The target is a DUF2059 domain-containing protein from an unclassified Alteromonas. Its binding site is a largely helical surface that mixes aromatic and aliphatic side chains with polar and charged ones. The binder is a 92-residue minibinder that meets this surface mainly through its third helix.

Target sequence: MKYIVFLLTFISNIVLANTQIYELLEANGAKAHFAQSQEKMAAITIALDPKLAAHEKTVKEWASTYFAWEQIRESLVPIYESKFTADEIEELIEFYRTGSDPSFYETQTGKKLKNLQPLINQEFIAAGHRYMITVSPHLEEMINTKKDL

Starting binder: SSEEEAEEIVKKIEKYLAEFFAENSGDIDDDEIIDMIIKAVKKILKKIYDDSDDDDEEEEELKEYLRRKLIRLVLAEVMFKNAGNRPPPPAQ

Predicted starting complex, target first:
């Protein structure tokens, strides 16, 4: 009984923290960027491997399934969680939502963001390479399954 | 080994793509930039394999392996580069 209460409390705190970072990823343009890029994934994949043109519907299903925002955002949470406090995340959300006023970079959090942004960019790319390793095999599985049907 | 040679080719392409994305640090969503990347990768693949003498079945498997790796690299760069430092698109 007691350990179940502790576990549920712990899980609830994790969910609340992730919600704040999801809000940051909306405000800084990441969500919109991934939605736009998702629309191009199938075309890019087929352009690089023309044999996949015969499987265009499956490639599109793969892209919509595995590059949905609800999945991708989880890979991005640690990038910000490891670098900023909850209060700093709220300052970042306000900064992006209000048009990215350059005076923000004179604040303590703004200076921190400026200094960390190159590392954040590197960690986005690293997360992307790990993500592609995880989801690319599913395309072949989906093609083989439909071929059997 | 031929696996080591394939990984060296992949590393050279990774370096080329990194330099390309650095020179074109604007919006990677631009269809023109994506088309340039696709053309460059296709040209590299064609150069590597057209001059090899090859009806060889083993080379076709290597070519497929390299193509799958290239797709992963391009998609990772296109989707994830600078994703967290963009203004949101204007409301429609």
């Amino acid at each position: 009984m007691k350990y179940i209460v502790f576990l549920l409390t712990f899980i609830s705190n994790i969910v609340l923290a992730n919600t704040q970072i999801y809000e940051l990823l909306e405000a800084n343009g990441a969500k919109a960027h991934f939605a736009q890029s998702q629309e191009k994934m199938a075309a890019i994949t087929i352009a690089l491997d023309p044999k996949l043109a015969a499987h265009e519907k499956t490639v599109k299903e793969w892209a919509s399934t595995y590059f949905a925002w609800e999945q991708i955002r989880e890979s991005l949470v640690p990038i910000y969680e490891s670098k900023f406090t909850a209060d700093e995340i709220e300052e970042l959300i306000e900064f992006y939502r209000t048009g990215s006023d350059p005076s923000f970079y004179e604040t303590q959090t703004g200076k921190k963001l400026k200094n960390l942004q190159p590392l954040i960019n590197q960690e986005f790319i690293a997360a992307g390479h790990r993500y592609m390793i995880t989801v690319s095999p599913h395309l072949e599985e989906m093609i083989n399954t439909k071929k059997d049907l | 080994s031929s696996e080591e040679e394939a990984e060296e080719i992949v590393k050279k392409i990774e370096k080329y793509l990194a330099e390309f994305f650095a020179e074109n640090s604007g919006d990677i969503d631009d269809d023109e930039i994506i088309d340039m990347i696709i053309k460059a990768v296709k040209k590299i693949l064609k150069k590597i394999y057209d001059d090899s003498d090859d009806d060889d079945e083993e080379e076709e498997e290597l070519k497929e392996y390299l193509r799958r790796k290239l797709i992963r690299l391009v998609l990772a760069e296109v989707m994830f580069k600078n994703a967290g430092n963009r203004p949101p698109p204007p409301a429609q």

Every structure and every effect on binding described here comes from computation, not from experiment. Each variant is compared with the reference, the best design so far, and its substitutions are carried forward only if it becomes the new reference.

## Variant 1: P88Y

The binder's P88 lies in the tail after the third helix and has no lasting contact with the target. As a result of P88Y, predicted affinity is neither gained nor lost. The tyrosine finds no steady partner either, which probably explains why its extra surface adds nothing.

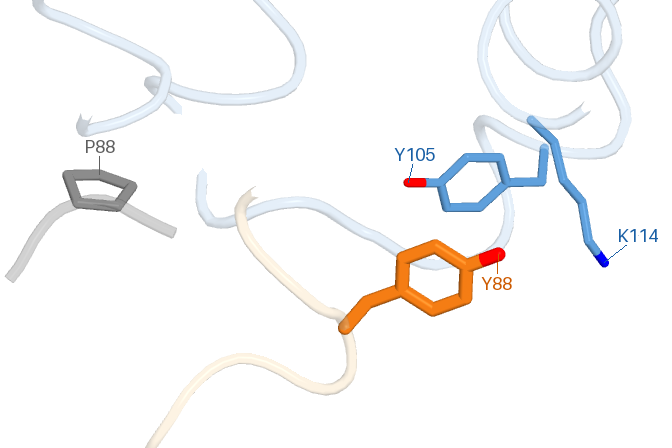
P88Y near target Y105 and K114, with the old binder laid onto the new pose, the old side chain gray, the new one orange and target residues blue. Only one of the repeated predictions is pictured each time, with dashes for its possible hydrogen bonds; the text counts only contacts that most of the models share.

## Variant 2: F80I

The binder's F80, on the third helix, sits in a pocket formed by target F34, I72, L76, F124, A127, G128 and Y131. F80I is predicted to make a far worse binder. Isoleucine reaches only target F124 and I125, the pose shifts, and the neighboring binder M79 loses its backbone hydrogen bond to target H33. A short, branched side chain apparently cannot fill the space occupied by the flat ring, however hydrophobic it is.

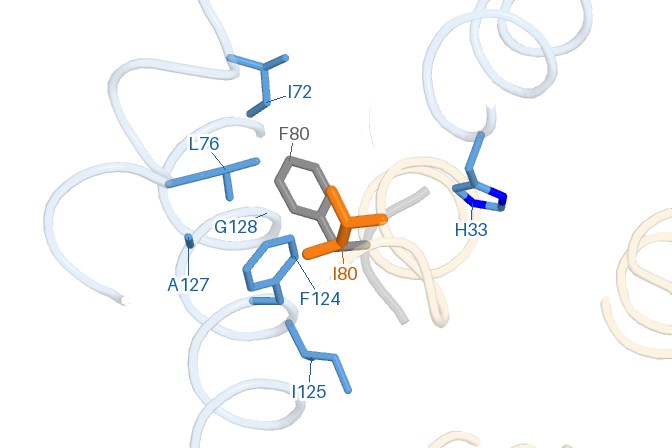
F80I among target I72, L76, F124, I125, A127 and G128.

## Variant 3: R72Q

On the same helix, the binder's R72 rests against target M132 and S136. Computed binding for R72Q is essentially unaltered. Glutamine keeps both contacts, suggesting that they depend on the side chain's stem more than its charge.

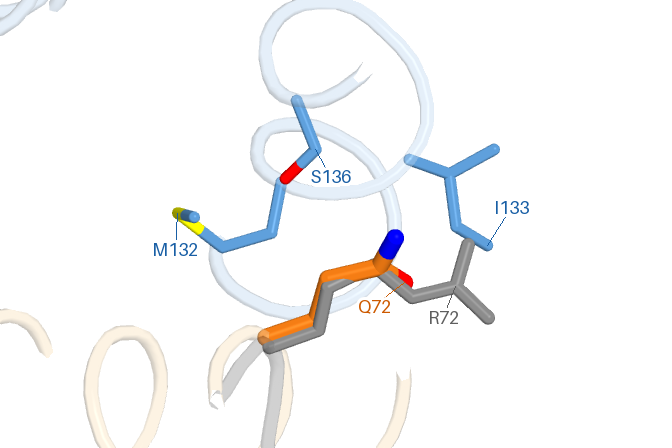
R72Q beside target M132, I133 and S136.

## Variant 4: R67L, L75Q, E77Y, A83G

All four positions are on the third helix. R67 hydrogen-bonds to the backbone of target L48 and touches D49, L75 meets target M41, I44, W62 and M132, and E77 lies against target I125. A83 touches target H33, F34 and F124 and makes a backbone hydrogen bond with A30. With these substitutions, the target is expected to find the binder an unchanged partner.

L67 and G83 only graze the target, while Y77 stays on I125. Q75 keeps target M41 and M132 and adds a hydrogen bond to T45. Gains and losses may cancel, so the result does not show that each substitution is neutral.

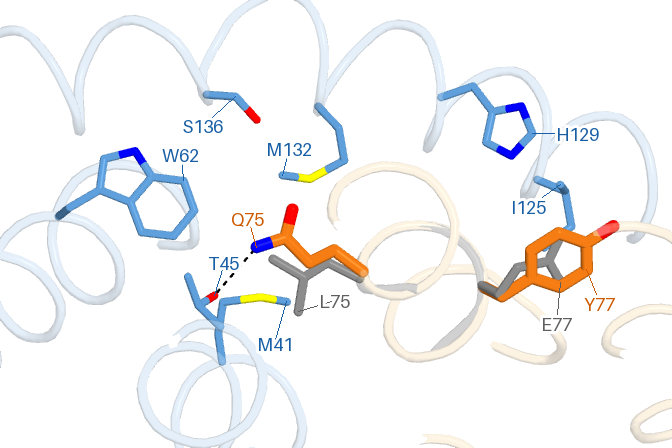
L75Q and E77Y with target M41, T45, W62, I125, H129 and M132.

## Variant 5: R86D

The binder's R86, early in the tail, brushes target N28, G29 and H33. R86D leaves predicted affinity about where it was. D86 makes a backbone-to-backbone hydrogen bond with target N28, and the indifference to charge reversal suggests that the side chain contributes little.

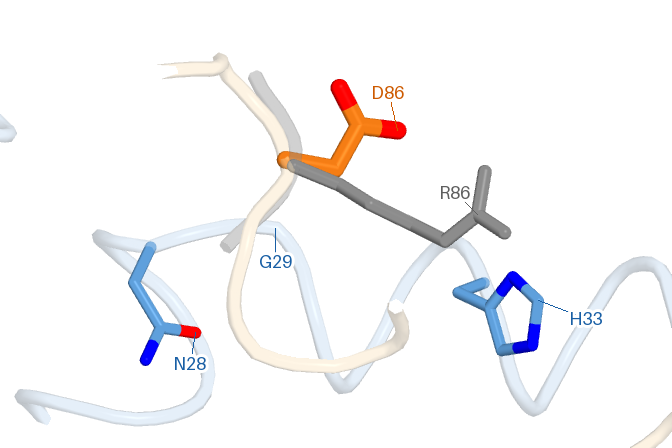
R86D near target N28, G29 and H33.

## Variant 6: A76G

The binder's A76, within the third helix, fits against target G128 and H129. Against the target, A76G makes for a worse binder in the model. Glycine has only glancing contact with target G128 and M132, and binder R67 loses its hydrogen bond to target L48. A glycine on a target helix leaves a shallow hollow that a methyl group can fill, so removing the methyl probably opens a gap and may also weaken the binder's helix.

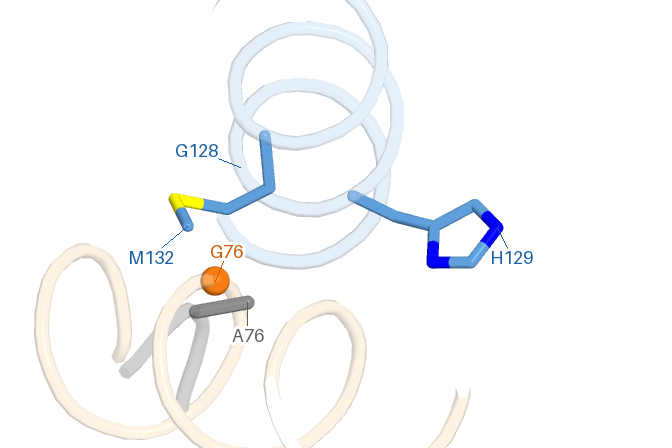
A76G opposite target G128, H129 and M132.

## Variant 7: E77Y

The binder's E77 places an acidic side chain against hydrophobic target I125. Tighter binding is computed for E77Y alone, and this variant becomes the reference. The tyrosine contacts target I125 and H129, while E14 on the binder's first helix gains a hydrogen bond to H129. An aromatic face probably covers the isoleucine better than a carboxylate, which prefers water. In variant 4, the accompanying changes may have masked this benefit.

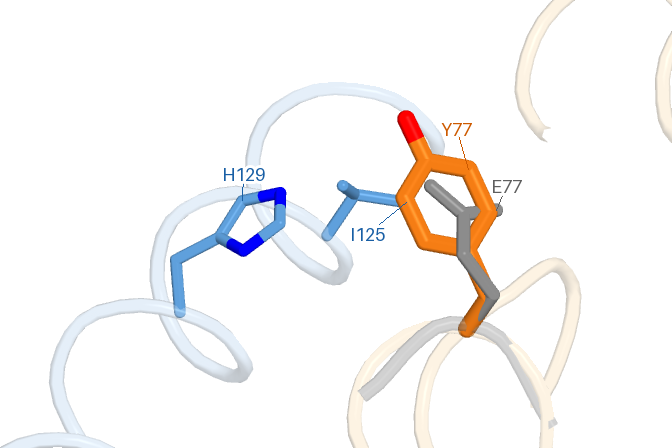
E77Y against target I125 and H129.

## Variant 8: E60V, E64K, R86M, P90L

The binder's E60, on the third helix, and P90, in the tail, have no steady partners. E64 forms a salt bridge with target K51 but also lies near acidic D49. In this reference, R86 touches target G29 and H33 and shares a backbone hydrogen bond with N28. If this set is engineered into the binder, the predicted result is a looser partner.

V60, K64 and L90 make no lasting contacts, and M86 merely rests on target N28. The lost salt bridge and hydrogen bond are plausible costs, but they cannot be separated.

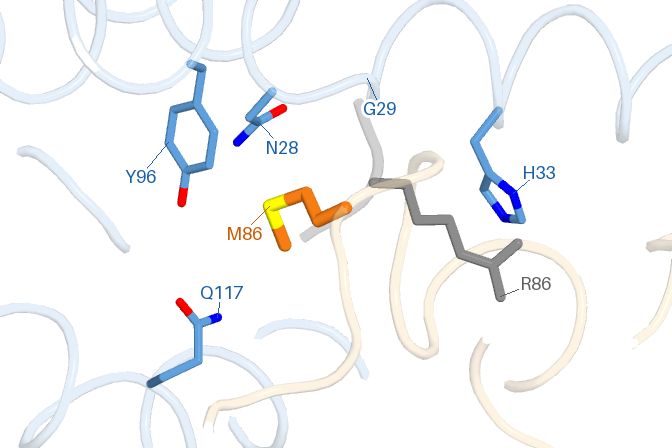
R86M with target N28, G29, H33, Y96 and Q117.

## Variant 9: R67E, A83E, P88V, P89E

The binder's R67 engages target L48 and D49 near the like-charged K51, and A83 nestles against target A30, H33, F34 and F124. In the tail, P88 skims target A27 and P89 is free. As a result of these substitutions, much predicted affinity is lost.

E67 gains a salt bridge with target K51, but E83 loses all of alanine's steady contacts. V88 grazes target G99 and E89 stays free. A long, charged side chain probably fits the aromatic niche at position 83 poorly, although this variant does not isolate it.

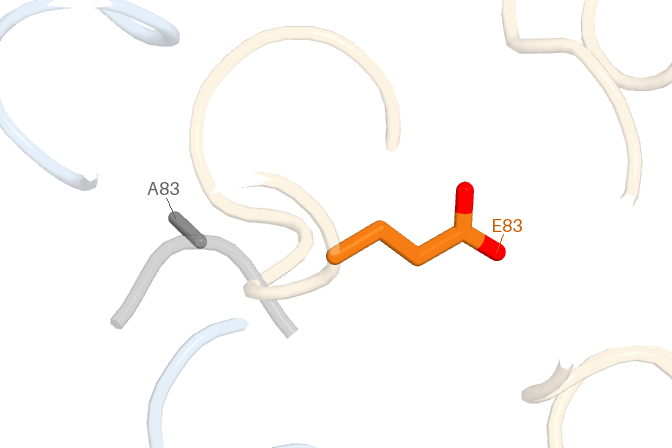
A83E, with the old binder laid onto the new pose and no target residue close enough to be drawn.

## Variant 10: I38S, A76V, N82S, R86L

I38, on the binder's second helix, touches target I44, and A76 faces target G128 and H129. N82, late in the third helix, hydrogen-bonds to target N121, and R86 lies along target N28, G29 and H33. Together, the substitutions make for a worse predicted binder.

S38 and S82 hardly reach the target, and L86 keeps G29 and H33 without the bond to N28. V76 adds target I125 and M132, yet binder Y77 loses H129 and F80 loses F124. Valine may crowd a close fit, but the contacts lost at the other substituted positions could equally be responsible.

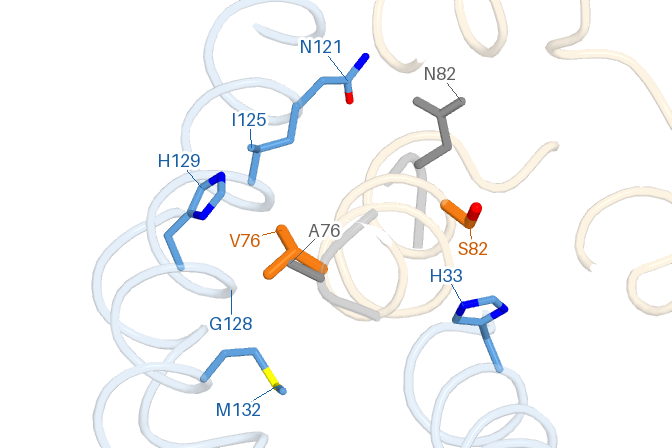
A76V and N82S with target H33, N121, I125, G128, H129 and M132.

## Variant 11: I38V, L75V, F80M, P89A

The binder's I38 touches target I44, L75 reaches target M41, I44, W62 and M132, F80 fills its pocket, and P89 is free. Weaker binding is computed for the combination. V38 keeps its contact and A89 makes none, while V75 no longer reaches target W62. M80 retains part of the pocket but loses target I72, A127 and Y131. Incomplete filling is a likely contributor, as with F80I.

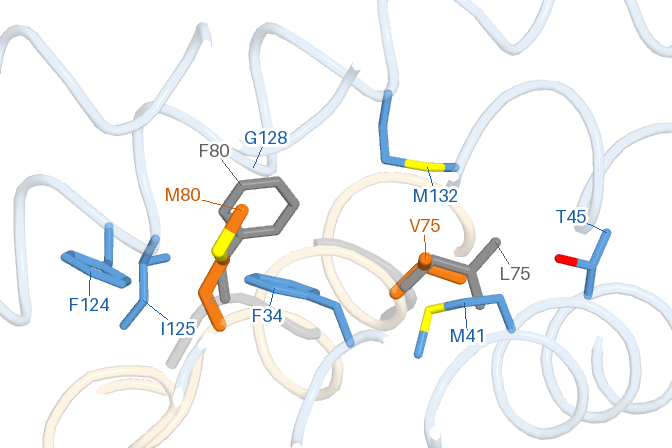
F80M and L75V among target F34, M41, T45, F124, I125, G128 and M132.

## Variant 12: R68P, Y77W, N82L, R86A

The binder's R68, on the third helix, forms a salt bridge with target E140, and Y77 covers target I125 and H129. N82 bonds to target N121, and R86 contacts target N28, G29 and H33. With this set, the target is expected to find the binder a tighter partner, and the variant becomes the reference.

P68 has no steady contact, W77 keeps target I125, and L82 and A86 both lie against target H33. Binder V78 also gains target I44. Added nonpolar contact may outweigh the lost polar bonds, but no single substitution can take the credit. In particular, proline usually strains a helix, and the contacts show no advantage for it here.

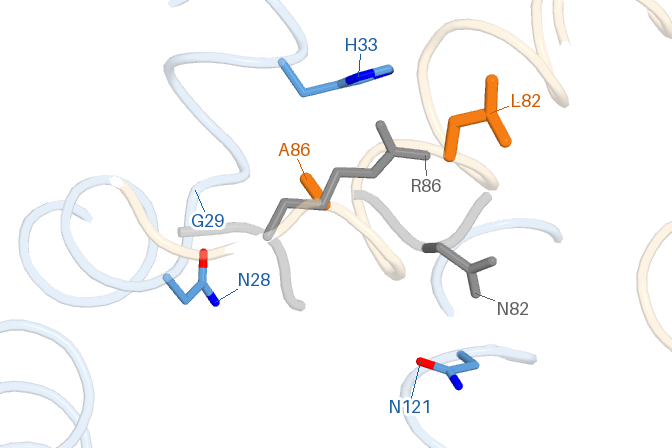
R86A and N82L near target N28, G29, H33 and N121.

## Variant 13: F80N

In the new reference, the binder's F80 contacts target F34, I72, L76, A127, G128 and Y131. F80N causes a large loss of predicted affinity. The complex can no longer be modelled with confidence, so no contacts can be assigned to the asparagine. A small polar amide would presumably leave the pocket underfilled and be costly to remove from water.

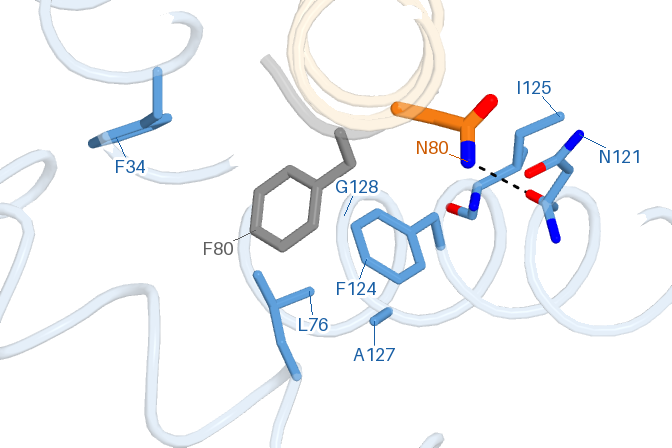
F80N with target F34, L76, N121, F124, I125, A127 and G128.

## Variant 14: A83G

The binder's A83 sets its methyl group against target H33, F34 and F124. A83G alone is predicted to make a worse binder. Glycine only brushes target A30, H33 and F34, so the methyl appears to supply useful packing. Other substitutions may have offset this cost in variant 4.

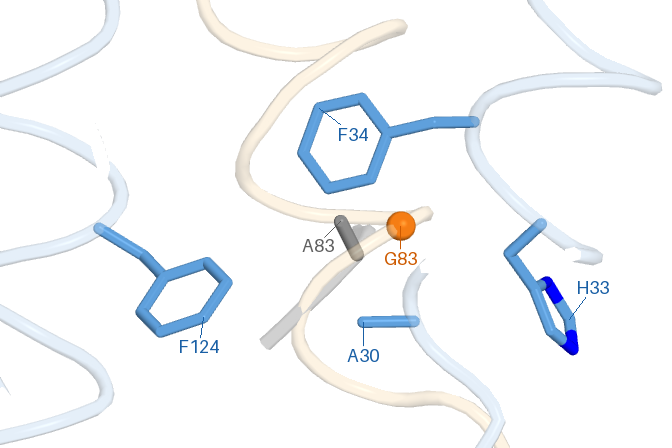
A83G beside target A30, H33, F34 and F124.

## Variant 15: L75Q

The binder's L75 lies among target M41, I44, W62 and M132. Computed binding is tighter for L75Q alone, and this variant becomes the reference. As in variant 4, glutamine keeps both methionines and hydrogen-bonds to target T45. Elsewhere, binder R67 gains a salt bridge with target D49 and the V78 backbone bonds to target S37, while binder D31 loses its salt bridge with target K40.

Glutamine probably suits this mixed environment because its stem packs while its amide pairs with the threonine hydroxyl, which neither leucine nor valine can do.

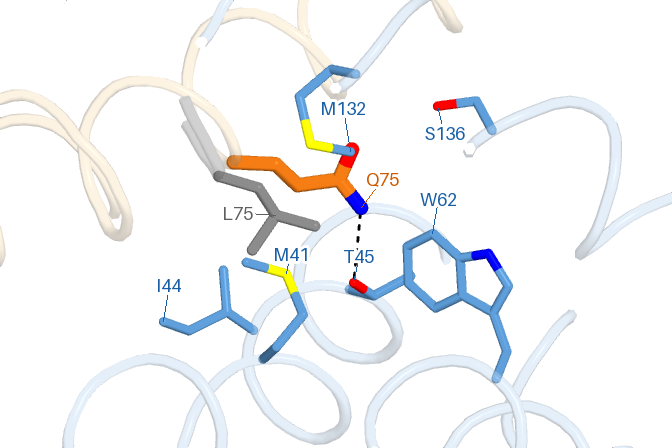
L75Q among target M41, I44, T45, W62, M132 and S136.

## Variant 16: K42S, A76S, F80W, P89E

K42, on the binder's second helix, skims target A47 and L48, and P89 skims target E26, A27 and G29. A76 meets target G128 and H129, and F80 occupies its pocket. If these substitutions are introduced, the model predicts a far looser partner.

S42 remains marginal and E89 is free. S76 hydrogen-bonds to target H129, while W80 hydrogen-bonds to target S75 and adds F67 and M132 but loses L76 and I125. These rich contacts do not explain the decline. An oversized ring or a hydroxyl in a tight space may be unfavorable, but neither is tested alone.

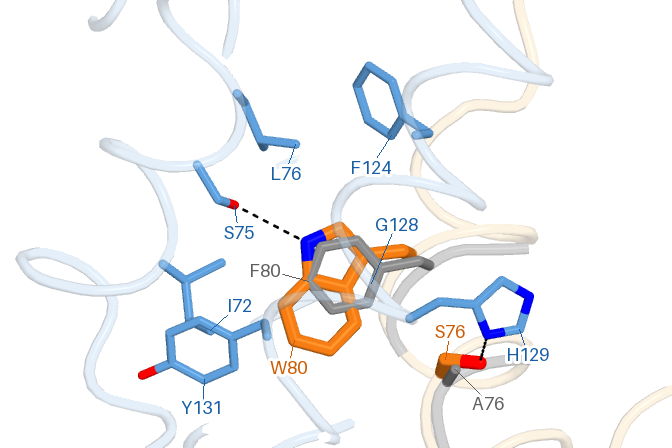
F80W and A76S with target I72, S75, L76, F124, G128, H129 and Y131.

## Variant 17: I38R, L73M, A83V, A86L

The binder's I38 touches target I44, and L73, on the third helix, grazes target H129. A83 sits against target H33, F34 and F124, and A86 against target G29. As a result of these substitutions, predicted affinity falls sharply.

R38 and V83 have no steady contacts, M73 remains peripheral, and L86 meets target N28. Like glutamate earlier, valine fails to keep the niche at position 83, suggesting a size limit. Losing the hydrophobic contact at position 38 may also matter.

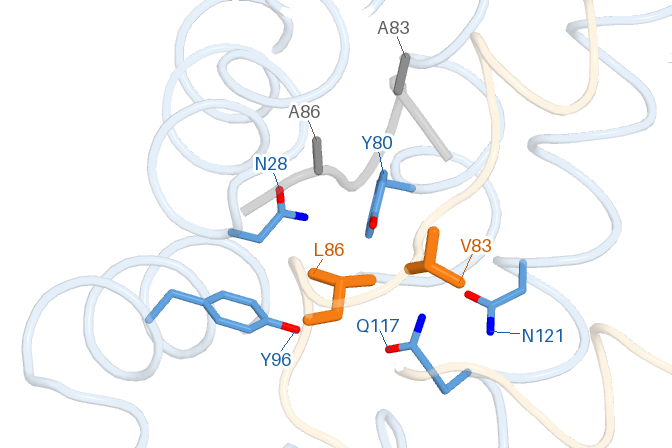
A83V and A86L near target N28, Y80, Y96, Q117 and N121, with the old binder laid onto the new pose.

## What the predictions favor

The best design overall is variant 15, which differs from the start by R68P, L75Q, E77W, N82L and R86A. It is predicted to bind far better than the starting design, with a confidently modelled interface.

Final binder: SSEEEAEEIVKKIEKYLAEFFAENSGDIDDDEIIDMIIKAVKKILKKIYDDSDDDDEEEEELKEYLRPKLIRLVQAWVMFKLAGNAPPPPAQ

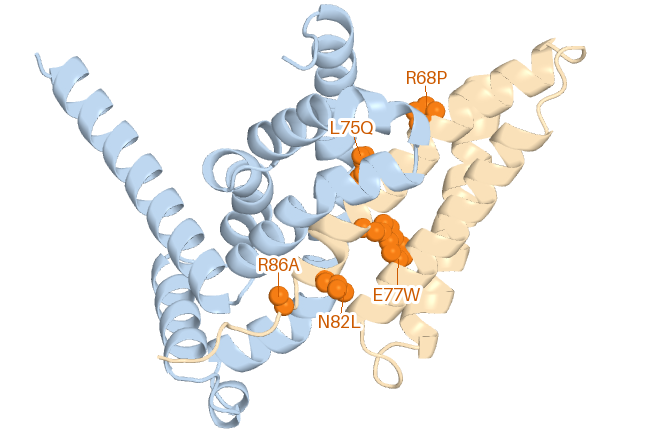
The whole final complex, with the target pale blue, the binder pale orange and side chains that differ from the start as orange spheres.

The predictions favor a binder anchored by its third helix, with phenylalanine at position 80 in the pocket lined by target F34, I72, L76, F124 and Y131. Alanine is preferred at binder position 76, opposite target G128, and at 83, against target H33, F34 and F124. Position 77 favors an aromatic ring over target I125, and position 75 a glutamine that reaches target T45. Binder M79, I71 and V74 supply further nonpolar packing, though they are never varied. The tail's position 88 and the charge at 72 appear to matter little.

The changes to avoid are isoleucine or asparagine at binder position 80 and glycine at 76 or 83. Methionine or tryptophan at 80, larger residues at 76 or 83, and replacements of I38 also accompany weaker predicted binding, though only in combinations. Throughout, the predictions favor side chains of fitting size and shape over simply adding contacts.